Interviewer: The target is an HPr family phosphocarrier protein from Paenibacillaceae.

Target sequence: MQKTYQVMSMSGIHARPAQKIAEVAQKYAEEVHLVKGGQMYNAKSLLMILSMGVRYKEEITVIATGEGSELIINEIGNLLCNK

Starting nanobody: QVQLQESGGGLVQTGGSLRLSCKASGRTSGIELLAWSRQAPGKQREFVASIWTGDGDTYYSGSVKGRFTVSRDNAKETVYLQMNDLKPEDSAVYYCAAVDSYYTDGEPGPKLYWGRGTQVTVSS

Predicted complex (target, then binder):
Amino acid sequence: MQKTYQVMSMSGIHARPAQKIAEVAQKYAEEVHLVKGGQMYNAKSLLMILSMGVRYKEEITVIATGEGSELIINEIGNLLCNK
Amino acid sequence: QVQLQESGGGLVQTGGSLRLSCKASGRTSGIELLAWSRQAPGKQREFVASIWTGDGDTYYSGSVKGRFTVSRDNAKETVYLQMNDLKPEDSAVYYCAAVDSYYTDGEPGPKLYWGRGTQVTVSS
């Protein structure tokens, strides 16, 4: 399952928001990925998230599979949308 | 311009312990986060642990939580990784990383600096 979100944090994804995303992704037993520009990044890796270089209003796709994938995708999506 | 030098790697038996060190030098005043990653042959680089320079808050990957401890000595500009209960799957080159967060409008995201790595081999 996947959903695409527009980043609404005016500062993009900096180290503190990136850690929050990674912490949320760690609660999910299966893999979670973020996609930017066709490249996949492990959402459980703080350093991979930071390496994405995400800016305000960029579109990021969240991918997860298995049970609970919709819930984890929505939770990460809320963080991307500054909710 | 930050240089990172890892040390403390080596050969250790399953169940053993090892402590890695990473010394940061150069222009270190802007570093907000210090971290460890690792890479086994034929695998992608994997996040291990991180520590914030300001408040000392830590974050661990699920695969090492409870076994590894990251810590920092502010006076020596050094971050440590204490690795306990080591397993063969922990064998990898361990890399130190530093994150220099930069908030000026129009600038790219944070700058990441990487060390050259130190080999850890866990034998059965």

All structures and binding outcomes here are predictions from models of the complex, not measurements.

Numbering each chain sequentially, the first design is L33->I/D57->P. Binder L33 in CDR1 rests against target L46, and binder D57 in CDR2 hydrogen-bonds to target Q19. What happens?

Designer: Computed binding goes down, so the starting design stays. The model cannot place the binder reliably, leaving no contacts to show which edit is responsible.

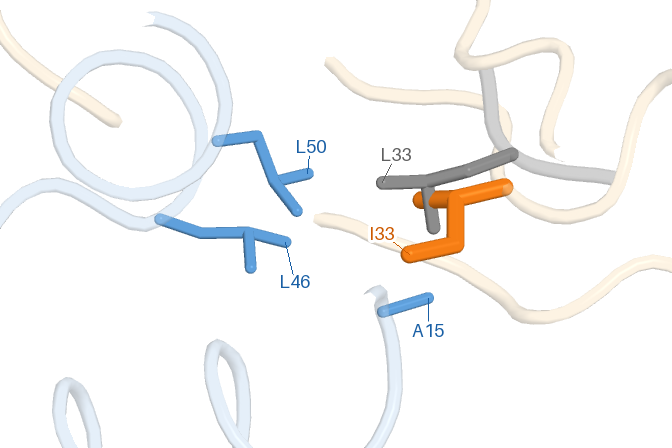
L33->I with target A15, L46 and L50, showing the old side chain in gray, the new in orange and target residues in blue. Dashes in these pictures mark polar contacts in a single prediction; the text follows the consensus of the predictions, so the two can differ.

Interviewer: What about L33->S alone, changing that same contact with target L46?

Designer: It is predicted to destabilize the complex severely. No dependable arrangement emerges, but a small polar serine plausibly cannot replace leucine's hydrophobic packing.

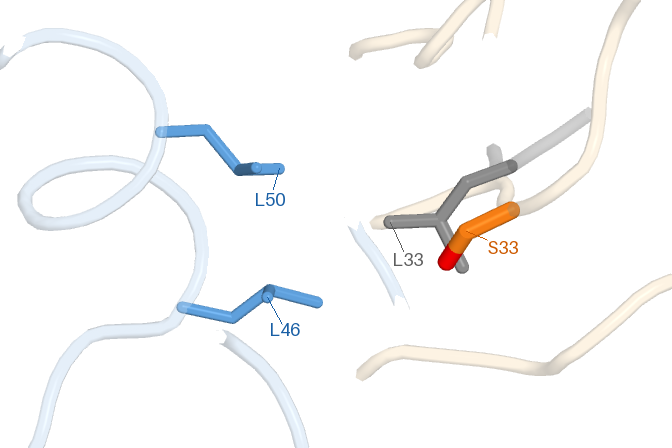
L33->S with target L46 and L50.

Interviewer: Next is Y103->N/E107->L in CDR3. Binder Y103 has no consistent target contact, while binder E107 makes a backbone hydrogen bond to target R55.

Designer: Computed binding is about unchanged, and neither edit is kept. Neither new residue holds a target contact, while binder D57 gains a salt bridge to target R16, perhaps offsetting the lost bond.

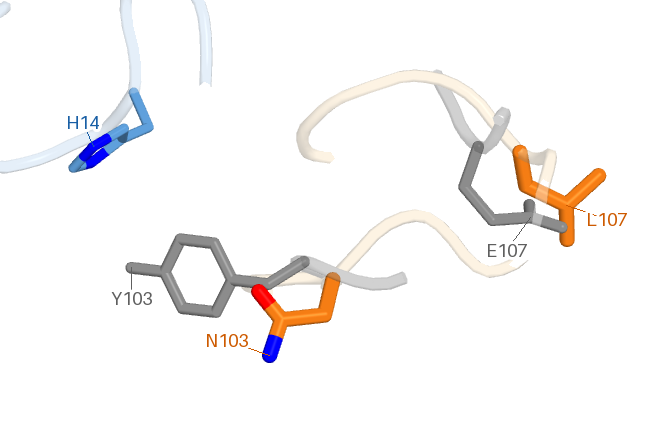
Y103->N/E107->L with target H14.

Interviewer: And L33->F/L112->Y? Binder L33 meets target L46, and binder L112 in CDR3 grazes target L47, L50 and S51.

Designer: Computed binding falls sharply, with no trustworthy placement of the binder. The larger rings may crowd the interface, though their effects cannot be separated.

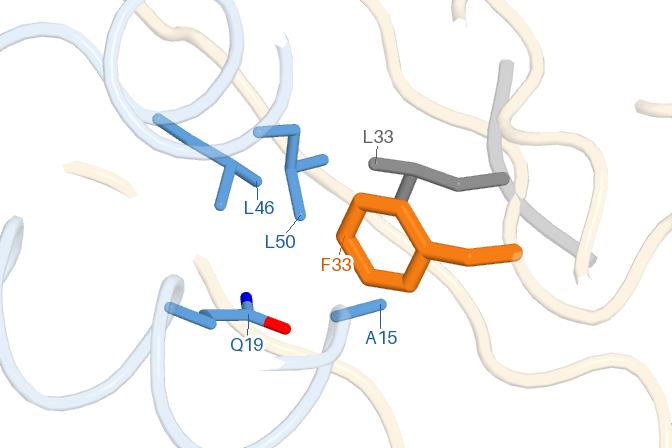
L33->F with target A15, Q19, L46 and L50.

Interviewer: How does Y59->N fare? This CDR2 tyrosine lies against target Q19, A22, E23, Q26 and L46, and hydrogen-bonds to target Q26 and the backbone of target A22 and K44.

Designer: It is predicted to diminish binding greatly, so the start remains the best design so far. The new arrangement is uncertain, but asparagine is probably too short to cover the ring's surface or reach the same partners.

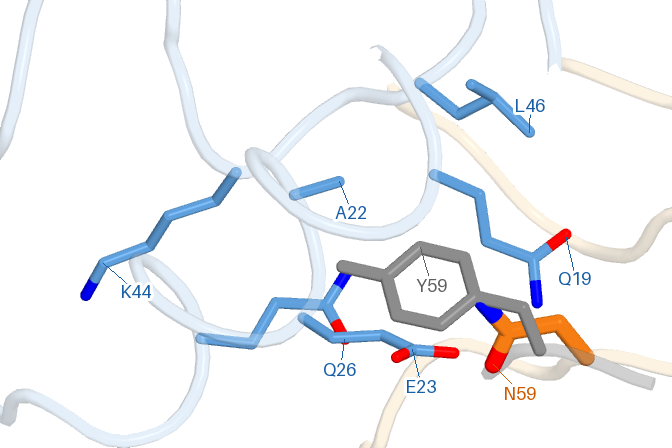
Y59->N with target Q19, A22, E23, Q26, K44 and L46.

Interviewer: G54->D/G109->L replaces glycines in CDR2 and CDR3, neither in regular contact with the target. What follows?

Designer: Computed binding goes up, and both edits carry forward. Binder D54 forms a salt bridge with target R16, and binder L109 lies against target G53 and R55. Charge pairing, added burial or both could account for the gain.

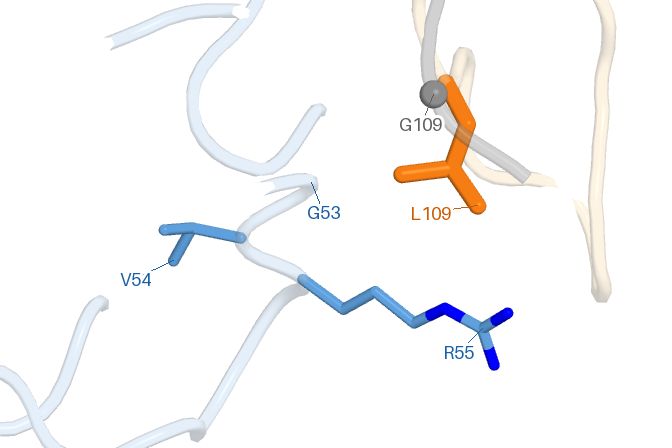
G109->L with target G53, V54 and R55.

Interviewer: On that background comes T104->D/P108->L in CDR3. Binder T104 has no lasting contact, and binder P108 sits against target S11.

Designer: The pair is predicted to stabilize the complex, making this the best design so far. Binder D104 makes a salt bridge and a backbone hydrogen bond to target R55, while binder L108 only brushes target S11. Pairing an acid with the arginine is a plausible reason, although that edit is not isolated.

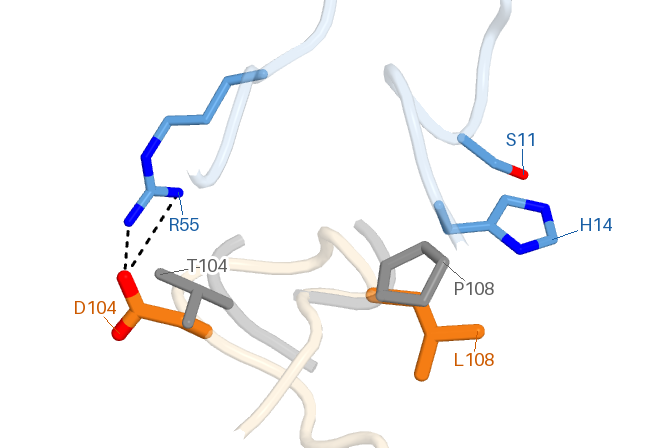
T104->D/P108->L with target S11, H14 and R55.

Interviewer: What of W52->M in CDR2? The tryptophan contacts target A15, R16 and Q19, hydrogen-bonding to the last.

Designer: It is predicted to boost binding and is kept. Methionine touches the same residues without the hydrogen bond, and binder E32 now meets target A15. A slimmer, flexible side chain may let the surfaces settle together.

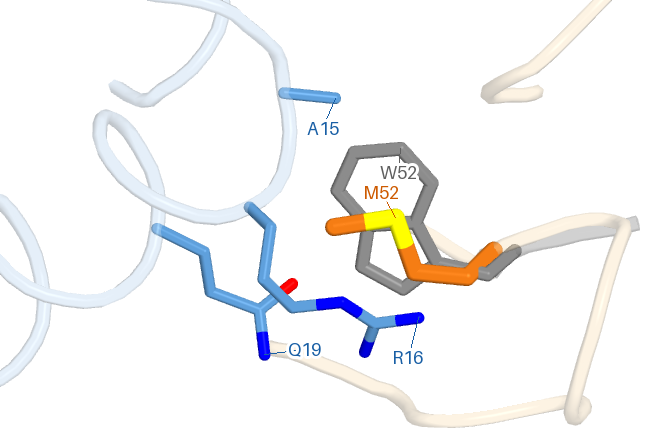
W52->M with target A15, R16 and Q19.

Interviewer: Then S50->I/T58->I, also in CDR2. Binder S50 lightly touches target Q19 and L46, and binder T58 grazes target Q19.

Designer: Computed binding drops steeply, and the pair is discarded. Binder I50 reaches target L46, while binder I58 has no stable contact. Binder F47, in the framework, loses its packing against target L46 and L47, and binder D57 loses its hydrogen bond to target Q19. The added bulk may displace these neighbors.

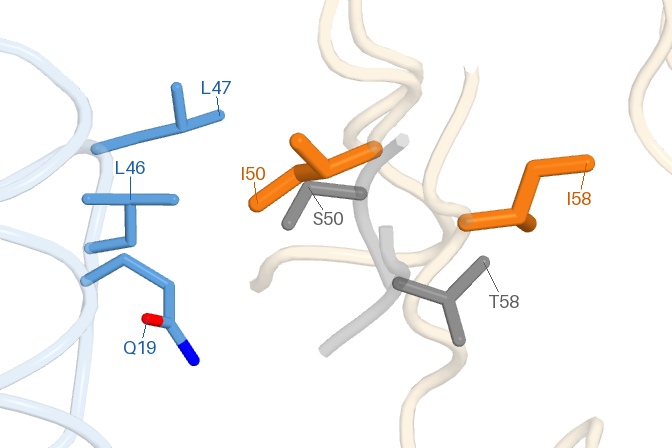
S50->I/T58->I with target Q19, L46 and L47.

Interviewer: What does M52->Q do, where methionine lies against target A15, R16 and Q19?

Designer: Computed binding holds roughly level, so methionine stays. Glutamine contacts target A15 and R16 and hydrogen-bonds to target Q19 and the target A15 backbone; binder L33 also reaches target A15. The cost of burying a polar group may cancel the benefit of those bonds.

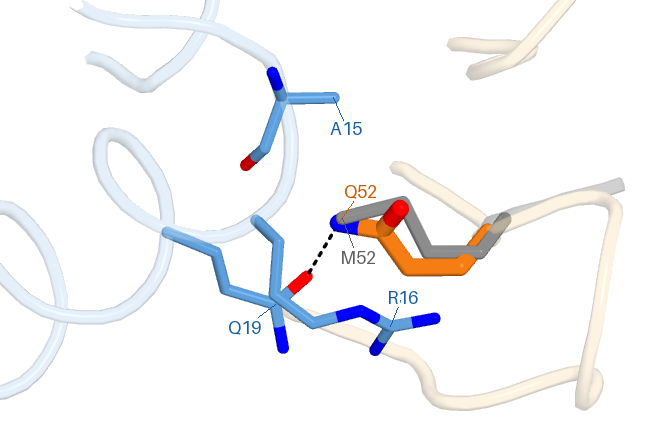
M52->Q with target A15, R16 and Q19.

Interviewer: Next is Y59->F/L109->M. Binder Y59 has its broad packing and its hydrogen bonds to target A22, Q26 and K44, and binder L109 leans on target R55.

Designer: This design is predicted to destabilize the complex and is dropped. Binder F59 preserves the packing but loses those bonds, and binder M109 touches target G53 and R55. A backbone bond to target Q26 shifts from binder Y60 to binder G62. The missing hydroxyl is the likeliest cause, though the methionine may contribute.

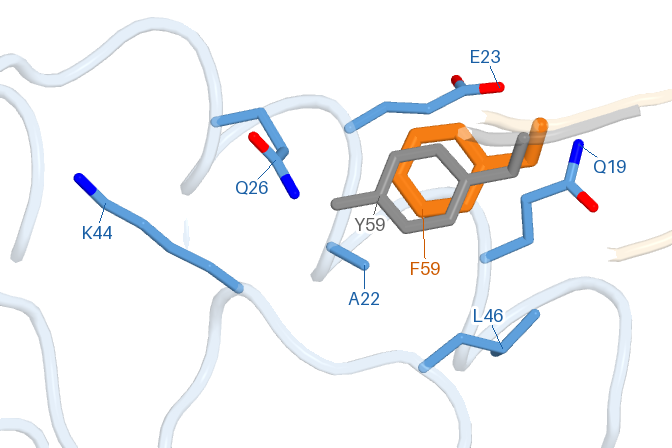
Y59->F with target Q19, A22, E23, Q26, K44 and L46.

Interviewer: And A35->M/D105->Q? Binder A35 in CDR1 sits against target L47, and binder D105 in CDR3 skims target R55.

Designer: There is little change in computed binding, and neither edit is adopted. Binder M35 still meets target L47, and binder Q105 has no persistent contact. Shifts elsewhere may balance out: for example, binder E107 gains packing with target Y56, while binder D104 loses its backbone bond to target R55.

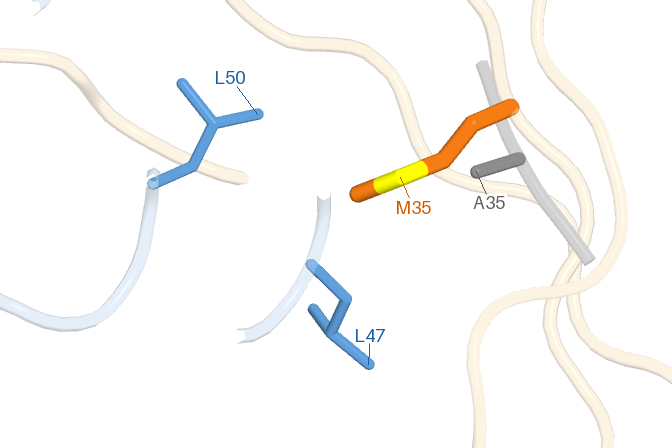
A35->M with target L47 and L50.

Interviewer: How about P110->Y? This CDR3 proline rests on target L50.

Designer: Computed binding goes down. Tyrosine contacts target H14 and L50 and hydrogen-bonds to the target A15 backbone, and binder L109 reaches target G53. However, binder E107 loses a salt bridge to target R55, and binder E32 and L112 lose packing with target A15 and L50, respectively. The ring seems to win contacts at its neighbors' expense.

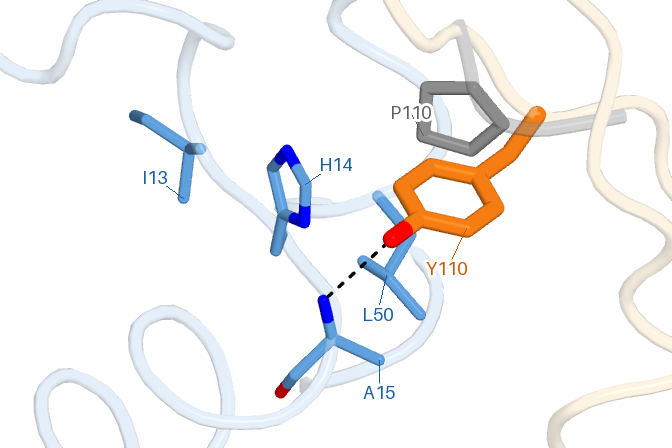
P110->Y with target I13, H14, A15 and L50.

Interviewer: Now D55->R/T58->V in CDR2. Binder D55 forms a salt bridge with target R16, and binder T58 just reaches target Q19.

Designer: The pair is predicted to diminish binding. Binder R55 puts a positive charge beside target R16, binder V58 still only grazes target Q19, and binder D57 loses its hydrogen bond to that glutamine. Turning attraction into repulsion probably matters most, though the edits come together.

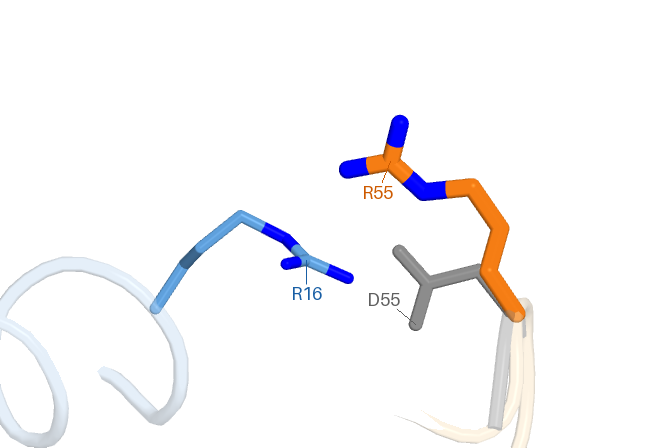
D55->R with target R16.

Interviewer: What about A35->V, at the alanine touching target L47?

Designer: Computed binding declines, so alanine stays. Valine makes no consistent target contact, and binder L112 loses its packing with target L50 and S51, although binder L33 gains target A15. Since the larger methionine is tolerated in a paired design, branching near the backbone is a likelier problem than size.

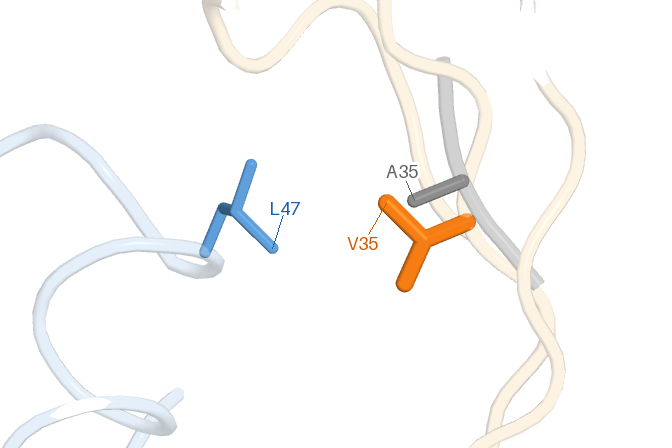
A35->V with target L47.

Interviewer: And P110->S, replacing the proline against target L50?

Designer: That edit is predicted to destabilize the complex. Serine only brushes target H14 and L50, and binder D104 loses its backbone bond to target R55. With both tyrosine and serine faring worse, proline may supply a suitable loop shape as well as compact packing.

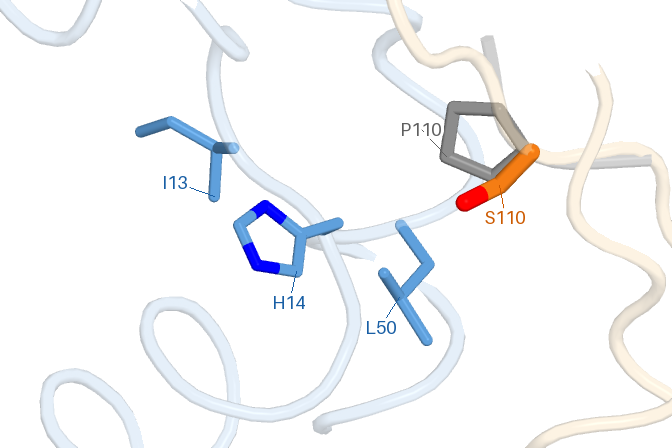
P110->S with target I13, H14 and L50.

Interviewer: Which design is best overall?

Designer: The one carrying W52->M/G54->D/T104->D/P108->L/G109->L. Its computed binding is far above that of the start, and its interface is modeled with confidence.

Final sequence: QVQLQESGGGLVQTGGSLRLSCKASGRTSGIELLAWSRQAPGKQREFVASIMTDDGDTYYSGSVKGRFTVSRDNAKETVYLQMNDLKPEDSAVYYCAAVDSYYDDGELLPKLYWGRGTQVTVSS

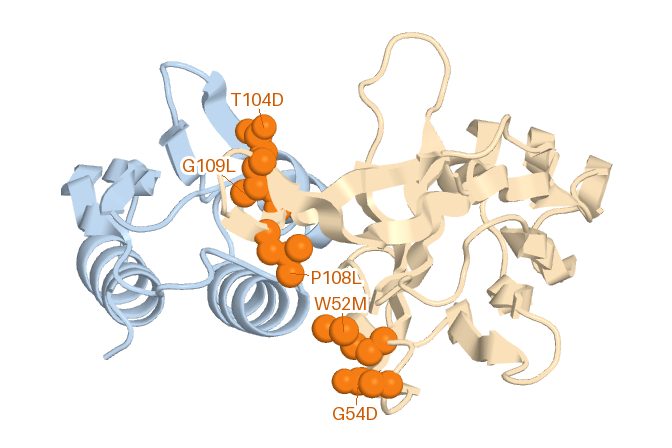
The whole final complex, with the target pale blue, the binder pale orange and side chains that differ from the start as orange spheres.

Interviewer: What does this target want from a binder?

Designer: The predictions favor hydrophobic cover for target L46, L47 and L50, supplied by binder L33, A35, F47, A97, V99, P110, L112 and W114. They favor tyrosine at binder position 59, apparently for both ring and hydroxyl, and a flexible methionine or glutamine at 52. They also favor acids facing the arginines: binder D54, D55 and D57 at target R16, and binder D104 and E107 at target R55, with binder L109 packed alongside.

They argue against serine at binder position 33, valine at 35, asparagine at 59, and tyrosine or serine at 110. Paired edits suggest, less firmly, keeping leucine at 33 over other hydrophobic residues, and avoiding bulk at binder position 50 or a positive charge near target R16.